# A minibinder for a Rieske iron-sulfur subunit

A glutamate on a short helix stands out at this site, its acidic side chain set among small and nonpolar neighbors. The target is the Rieske iron-sulfur subunit of the cytochrome bc1 complex from Propionibacteriaceae, and the binder is a 64-residue minibinder.

Target sequence: MPYDRRTLLFTTSLAVAAVGLSSCRASGPTEPDPSAEALSMPLAEVPVGGGVILTDDPYVVTQPTAGEVKAFSNVCTHQHCPLSRVDGSEIICDCHGSRFSITDGSVTNGPARDPLPSYPARVEGDTVHVN

Starting binder: DLNYYYNLLDNYLKKGKISKKRYEEYYKLMDYSAEEMIKQGKSKKDIYDYFDKVMKTVKQKFGQ

A model of the two together, with the target as the first chain:
């Protein structure tokens, strides 16, 4: 019987881990929506140096550099308007003029103050997988 | 030669396999993406590999 299970100690380590992790921006950018469904789409449908706002899924999918994809919420962080379009390297909200980077979802123009929530995204072969 | 890929797309339009709207969308996507890849210092091979993926998608959606 491997007794090293016990070392489970503990979760003491939990307490310790909580200390170490909880100081890290738990209050940072808006969290991803855990109810968002996974998506697959062709890589070739995401403009290089741009992106696409999806109508059937809660995502903006971007390709800042060829073969490298990012995914963000398609809802503006200012007052929750739907994002309107991608224009070059910026994701545009027409409600009040907020803009966000296709690279990391950071605010490039207010009044929004928080970046777009990010979702995991990866390329496998010719396919983008989000979340 | 990038013209090879635009000629493939032209043939899909000429054969009625894609609408004019779809043709223009793929044309703009290919043109925009190639221009951006050049600005990013990507090689000609990288651009050809990307265009291969675009035409593979077109064939899968509209080929017959």
């Amino acid at each position: 019987m491997p007794y090293d299970r016990r070392t489970l100690l503990f979760t003491t380590s939990l307490a310790v881990a909580a200390v170490g992790l909880s100081s890290c921006r738990a209050s940072g950018p808006t969290e991803p929506d855990p109810s968002a469904e996974a998506l697959s789409m062709p890589l070739a449908e995401v403009p290089v140096g741009g992106g696409v706002i999806l109508t059937d899924d809660p995502y903006v999918v971007t390709q800042p550099t060829a073969g490298e994809v990012k995914a963000f919420s398609n809802v503006c962080t200012h007052q929750h308007c739907p994002l309107s379009r991608v224009d070059g390297s910026e994701i545009i909200c027409d409600c009040h003029g907020s803009r966000f980077s296709i690279t990391d979802g950071s605010v490039t123009n207010g009044p929004a103050r928080d970046p777009l929530p990010s979702y995991p995204a990866r390329v496998e072969g010719d396919t983008v997988h989000v979340n | 030669d990038l013209n090879y890929y635009y000629n493939l797309l032209d043939n899909y339009l000429k054969k009625g396999k894609i609408s004019k709207k779809r043709y223009e969308e793929y044309y703009k996507l290919m043109d925009y993406s190639a221009e951006e890849m050049i600005k990013q210092g990507k090689s000609k091979k990288d651009i050809y590999d990307y265009f291969d993926k675009v035409m593979k998608t077109v064939k899968q959606k509209f080929g017959q």

All structures and outcomes here come from computation, and none has been measured in an experiment. Every substitution is in the binder. Each variant is made from, and compared with, the working design, meaning the best one so far.

## The faces of binder helices 2 and 3

Q: The starting binder has no reliable placement on the target, so its contacts are unknown. With Tyr26Phe, Glu36Met and Tyr50Trp together, is it expected to keep, gain or lose binding?

A: It is likely to gain a great deal, and this variant becomes the working design. On helix 2, Phe26 lies against the target's Glu45 and Met36 against its Gly49. On helix 3, Trp50 covers the target's Leu43, Ala44, Val48 and Gln63. Removing a hydroxyl and a charge while enlarging a ring plausibly suits this largely nonpolar surface, though no single substitution can take the credit.

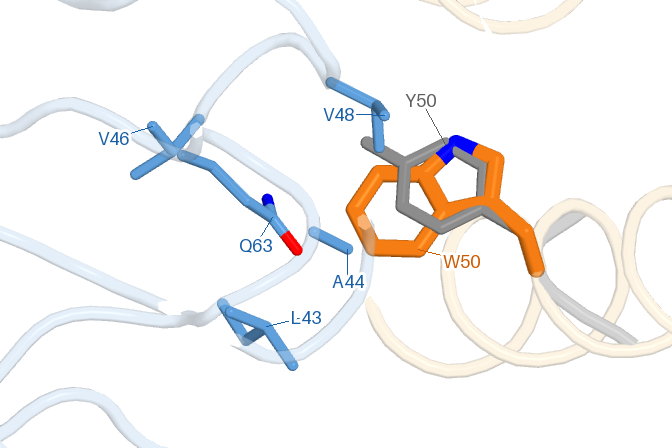
Tyr50Trp near the target's Leu43, Ala44, Val48 and Gln63, with the old side chain in gray, the new one in orange and target residues in blue. Each close-up shows one of several predicted models, with close polar atoms joined by dashes; the description keeps to bonds found in a majority of the models.

Q: Leu29, on helix 2, rests against the target's Glu45 and Pro47. Is Leu29Tyr harmful or helpful?

A: Very harmful, the prediction suggests, so Leu29 stays. The variant has no dependable position on the target. A long, rigid phenol probably cannot fit where leucine sits.

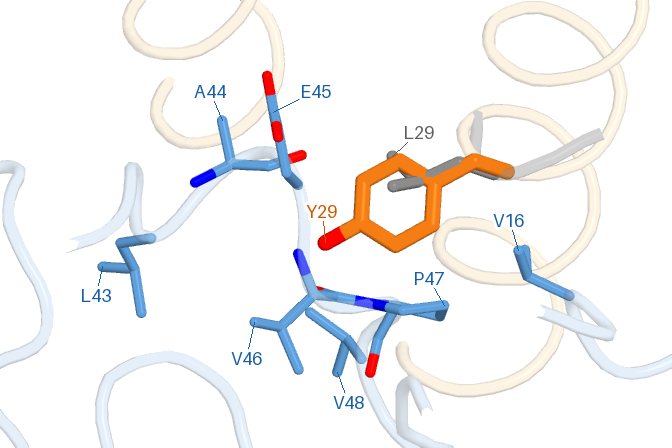
Leu29Tyr beside the target's stretch from Leu43 to Val48.

Q: Lys53, on helix 3, forms a salt bridge with the target's Asp126. After Lys53Phe, does predicted binding go down?

A: No, it goes up, and Phe53 joins the working design. The ring lies against the target's Leu43, Ala44 and Asp126, and the binder shifts. Its Tyr32 gains contact with the target's Gly50 and a hydrogen bond to the Gly88 backbone. Its Thr57 moves from the target's Pro42 to Ala44, and its Lys56 loses a salt bridge to Asp126. The added nonpolar contact and new seating seem to outweigh the lost charge pairs.

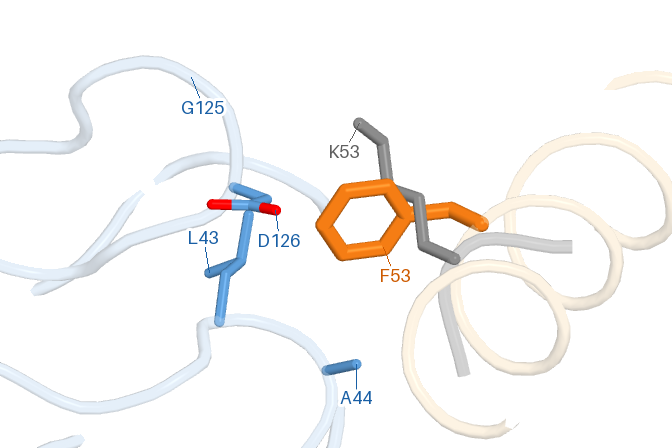
Lys53Phe with the target's Leu43, Ala44 and Asp126.

Q: The binder's Arg22 pairs with the target's Glu45, Ser33 touches the target's Val48 and hydrogen-bonds to its backbone, and Phe53 covers the target's Leu43, Ala44 and Asp126. How would you describe the impact of Arg22Tyr, Ser33Asn and Phe53Val on binding?

A: Strongly negative, most likely, and none is kept. The model can no longer place the binder reliably. The lost charge, a bulkier group at the backbone or the missing ring could each be responsible.

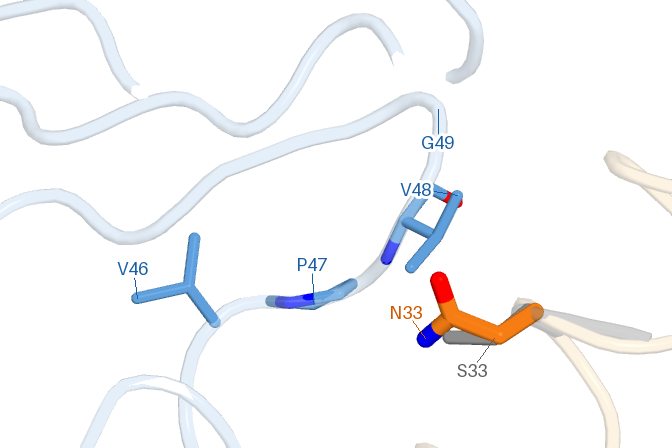
Ser33Asn next to the target's Val46, Pro47, Val48 and Gly49.

Q: Leu29 now lies along the target's Ala44 to Pro47, Trp50 covers the target's Leu43, Ala44, Val48 and Gln63, and Gln60 grazes the target's Asp126. Should a variant with Leu29Trp, Trp50Val and Gln60Asn keep, gain or lose binding?

A: It is likely to lose heavily and is set aside, with no clear docking position. Tryptophan may crowd position 29, as tyrosine seemed to, while valine may leave a gap at 50. Their effects cannot be separated.

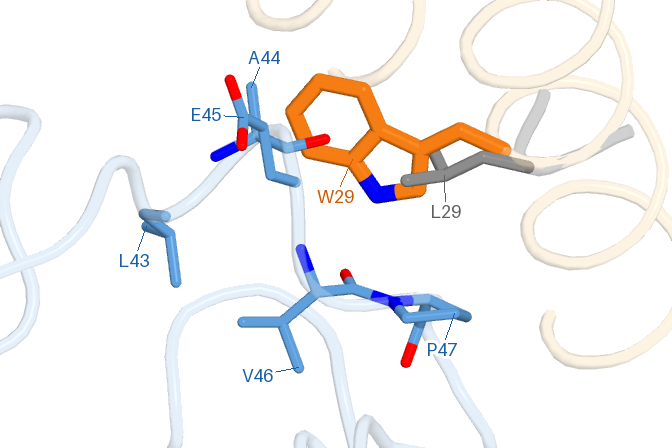
Leu29Trp against the target's Leu43 through Pro47.

## The target's glycines and acidic residues

Q: Tyr32, on helix 2, lies over the target's Pro47, Gly49 and Gly50 and hydrogen-bonds to the backbone of Gly49 and Gly88. Does Tyr32Met hurt or help?

A: It is predicted to hurt badly, so Tyr32 stays. Met32 only brushes the target's Pro47 and Val48, although the binder's Met36 gains contact with Val48. Glycines leave their backbone exposed, which probably favors a flat ring tipped with a hydroxyl. Methionine has neither feature.

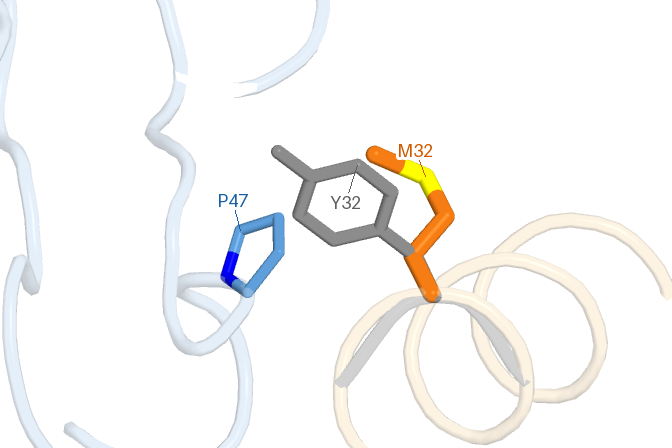
Tyr32Met near the target's Pro47.

Q: Tyr32 holds those same contacts, while on helix 3 Val54 just reaches the target's Ala44 and Gln60 its Asp126. With Tyr32Leu, Val54Asn and Gln60Met, does predicted binding fall?

A: Yes, steeply, and the working design is unchanged. No trustworthy complex emerges. Losing the tyrosine is the leading suspect, given the methionine result, but the other substitutions may contribute.

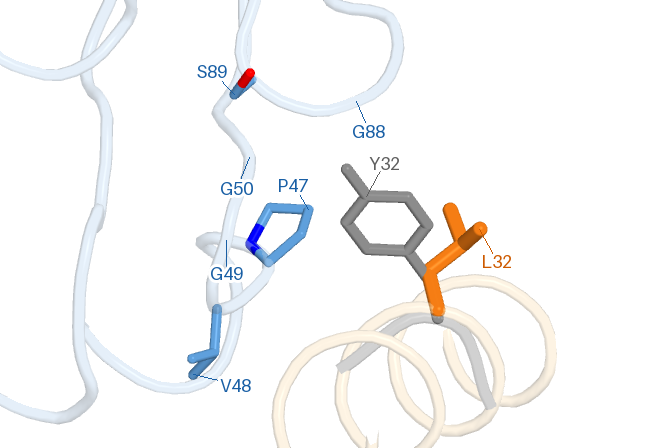
Tyr32Leu with the target's Pro47 to Gly50, Gly88 and Ser89.

Q: Phe53 sits against the target's Leu43, Ala44 and Asp126. What impact would Phe53Asp have on binding?

A: A large negative one, most likely, so Phe53 is retained. The binder's placement becomes uncertain. Aspartate gives up the nonpolar contact and brings a negative charge near the target's Asp126, which probably repels it.

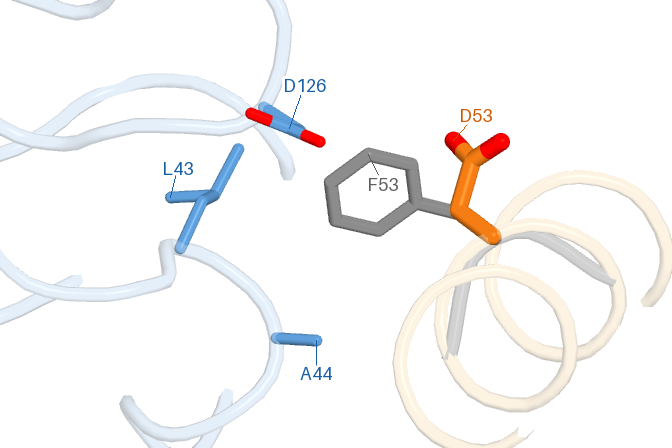
Phe53Asp facing the target's Leu43, Ala44 and Asp126.

Q: Lys61, near the end of helix 3, makes a salt bridge with the target's Glu45. Is Lys61Glu expected to keep, gain or lose binding?

A: It is expected to lose a great deal and is not adopted. The variant finds no convincing position. Reversing the charge presumably turns attraction into repulsion.

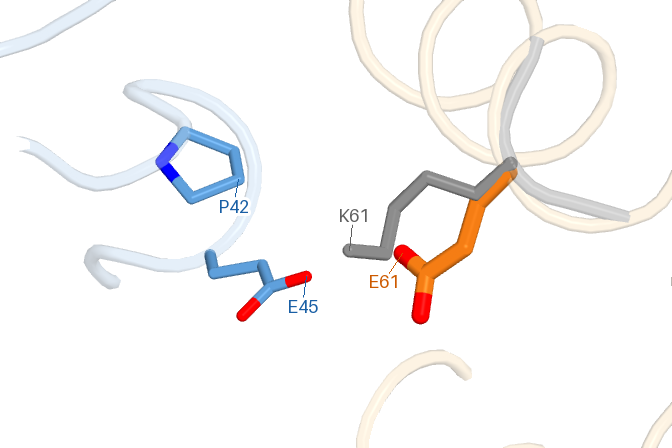
Lys61Glu near the target's Pro42 and Glu45.

## Around the target's Pro42 to Gly50 stretch

Q: Met36 rests on the target's Gly49. Is Met36Phe harmful or helpful?

A: Harmful, going by the prediction, though less so than the earlier losses, and Met36 stays. Phe36 touches the target's Val48 as well as Gly49, but the binder shifts. Its Tyr32 loses contact with the target's Gly50, and its Gln40 loses a hydrogen bond to the target's Pro64 backbone. The stiff ring seems to win local contact at its neighbors' expense.

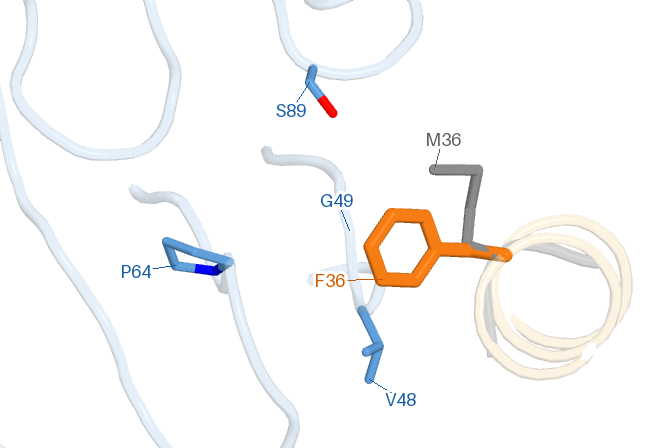
Met36Phe with the target's Val48, Gly49, Pro64 and Ser89.

Q: The binder's Arg22 and Phe26 both meet the target's Glu45, by salt bridge and by packing respectively, and Tyr32 lies over the target's glycines. After Arg22Tyr, Phe26His and Tyr32Met, does predicted binding drop?

A: Yes, sharply, and all are discarded. The model cannot settle on a complex. Tyr32Met is very costly alone, so this says little about positions 22 and 26.

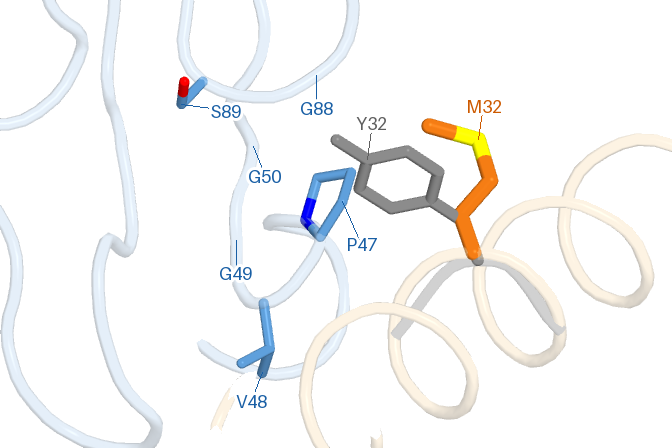
Tyr32Met beside the target's Pro47 to Gly50, Gly88 and Ser89.

Q: Phe53 contacts the target's Leu43, Ala44 and Asp126. How would you describe the effect of Phe53Trp on binding?

A: Very negative, most likely, and phenylalanine stays. No reliable binding arrangement is found. Being aromatic is apparently not enough, and the larger double ring may not fit.

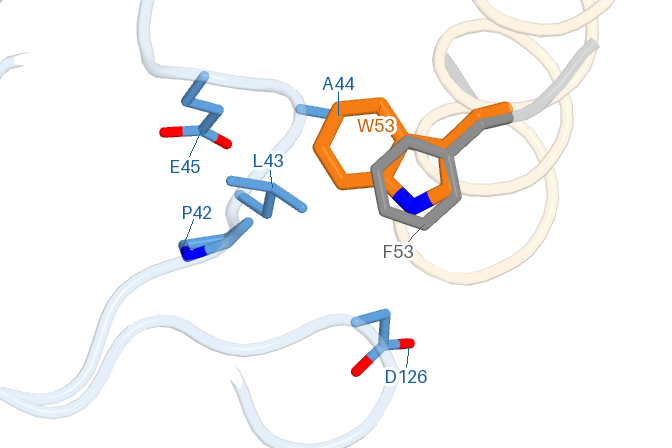
Phe53Trp with the target's Pro42 to Glu45 and Asp126.

Q: On helix 2, Leu29 lines the target's Ala44 to Pro47, Tyr32 covers the target's Pro47 and glycines, and Gln40 hydrogen-bonds to the target's Pro64 backbone. Would Leu29Phe, Tyr32Ala and Gln40Leu together keep, gain or lose binding?

A: They are likely to lose much of it, and none is carried forward. The binder has no well-defined placement. Alanine and leucine side chains cannot form the old hydrogen bonds, and a ring may again crowd position 29, but the blame cannot be apportioned.

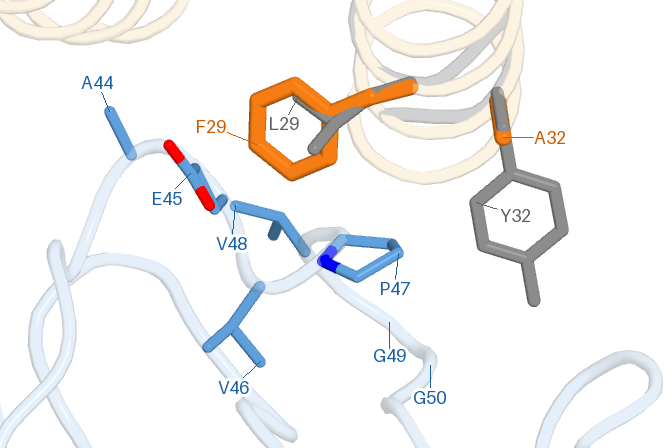
Leu29Phe and Tyr32Ala along the target's Ala44 to Gly50.

Q: Lys61 pairs with the target's Glu45. Does Lys61His help or harm?

A: It harms severely in the model, so Lys61 remains. The docking becomes unreliable. Histidine is shorter and mostly uncharged at neutral pH. Together with the glutamate result, this suggests that the position needs a long, positive side chain.

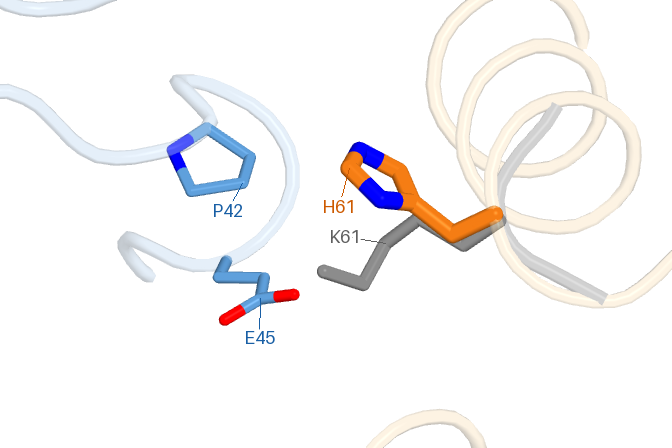
Lys61His near the target's Pro42 and Glu45.

Q: Trp50 spans the target's Leu43, Ala44, Val48 and Gln63. After Trp50Arg, is binding expected to weaken?

A: Yes, greatly, and Trp50 is kept. The variant cannot be placed with confidence. Arginine has the length but lacks the broad nonpolar face, and burying its charge against leucine and valine is probably costly.

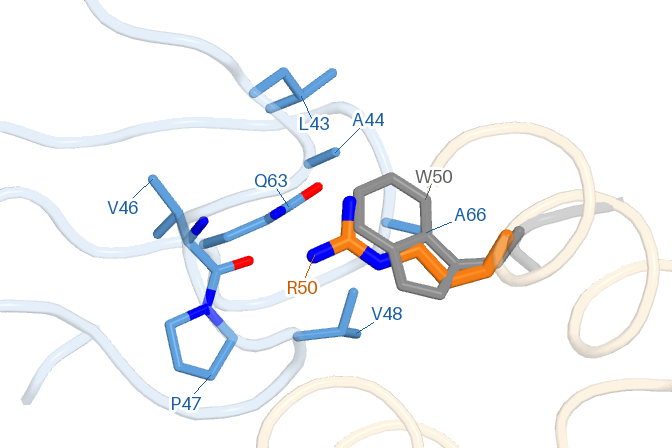
Trp50Arg among the target's Leu43, Ala44, Val48 and Gln63.

## The rim of the interface and the Leu43 patch

Q: Glu25, on helix 2, has no steady contact with the target. What is the impact of Glu25Gln on binding?

A: Positive, most likely, and Gln25 enters the working design. It only skims the target's Glu45, but the binder's Phe26 gains contact with the target's Ala44. The binder's Lys61 now touches the target's Pro42 and forms a salt bridge with Asp126. Removing a negative charge near Glu45 may ease repulsion and let the binder seat better.

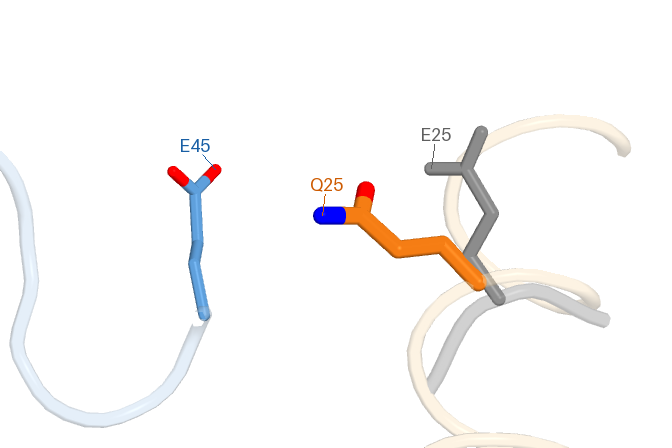
Glu25Gln next to the target's Glu45.

Q: The binder's Lys42 lies in a loop and makes no lasting target contact. Is Lys42Asp expected to keep, gain or lose binding?

A: It is likely to keep about the same binding, and the working design retains Lys42. The aspartate also stays clear of the target, which may be why the charge reversal matters little. The binder's Phe62 loses contact with the target's Pro42, at no evident cost.

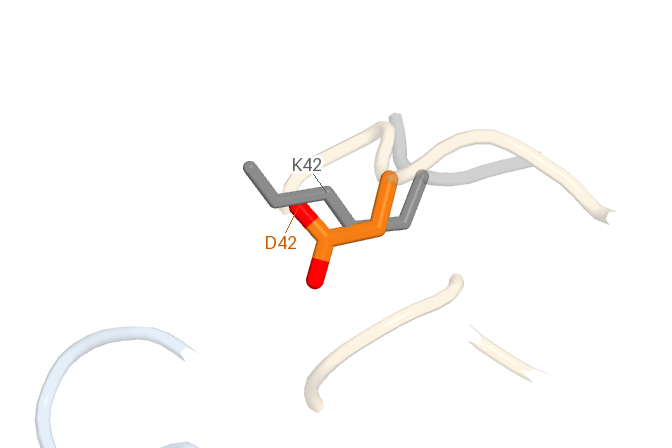
Lys42Asp in the binder's loop, with no target residue close enough to be drawn.

Q: Gln25 skims the target's Glu45, Met36 rests on its Gly49, and Trp50 covers its Leu43, Ala44, Val48 and Gln63. Is combining Gln25Tyr, Met36Glu and Trp50Leu harmful or helpful?

A: Very harmful, as modelled, and the variant is dropped. It has no credible position on the target. Glu36 restores the starting design's charge, and leucine offers less surface than tryptophan. Either could matter, as could the new tyrosine.

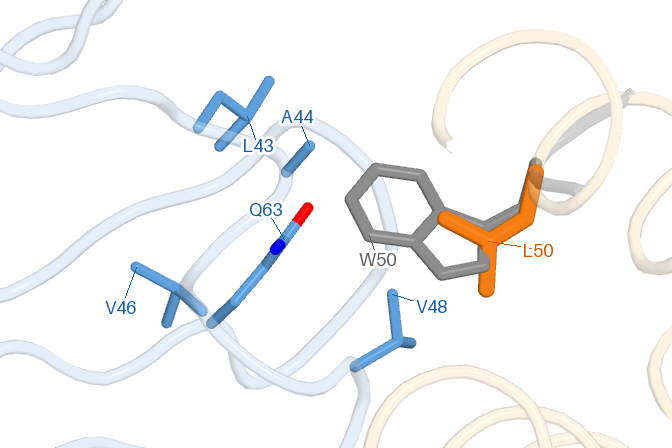
Trp50Leu with the target's Leu43, Ala44, Val46, Val48 and Gln63.

Q: Trp50 has the same contacts in the working design that now carries Gln25. In this setting, does Trp50Arg lower predicted binding?

A: Yes, again by a wide margin, so Trp50 stays. The binder once more lacks a dependable placement. The gain from Gln25 apparently cannot make up for a charge on this nonpolar patch.

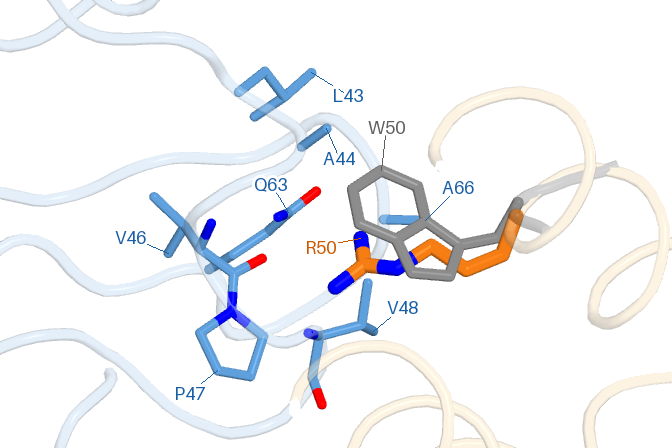
Trp50Arg facing the target's Leu43, Ala44, Val48 and Gln63.

## What this target wants from a binder

The best design overall carries Glu25Gln, Tyr26Phe, Glu36Met, Tyr50Trp and Lys53Phe. It has a confidently modelled interface and is predicted to bind far better than the start.

Final binder: DLNYYYNLLDNYLKKGKISKKRYEQFYKLMDYSAEMMIKQGKSKKDIYDWFDFVMKTVKQKFGQ

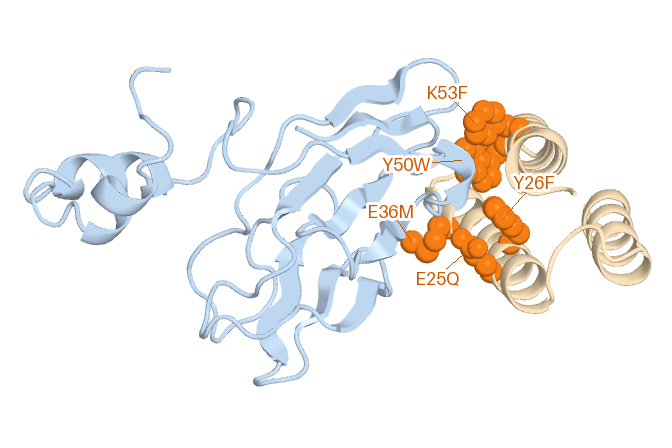
The whole final complex, with the target in pale blue, the binder in pale orange and the side chains that differ from the start as orange spheres.

The predictions favor two helices lying along the target's Pro42 to Gly50 stretch, with closely fitted side chains. On helix 3, Trp50 supplies a broad ring for the target's Leu43, Ala44, Val48 and Gln63, and Phe53 a smaller one for Leu43, Ala44 and Asp126. On helix 2, compact Leu29 fits against the target's Glu45 to Pro47, and flexible Met36 covers its Gly49. Tyr32 both lies on the target's Pro47 and Gly50 and hydrogen-bonds to the backbone of Gly49 and Gly88.

Near the target's acidic residues, the predictions favor positive or neutral groups: Lys61, which ends up paired with Asp126, and glutamine over glutamate at binder position 25. The binder's Arg22 and Phe26 meet the target's Glu45, and its Ser33 and Gln40 bond to the target's backbone, though none of these is tested alone.

The predictions argue against rings at binder positions 29 and 36, loss of the tyrosine at 32, arginine at 50, tryptophan or aspartate at 53, and glutamate or histidine at 61.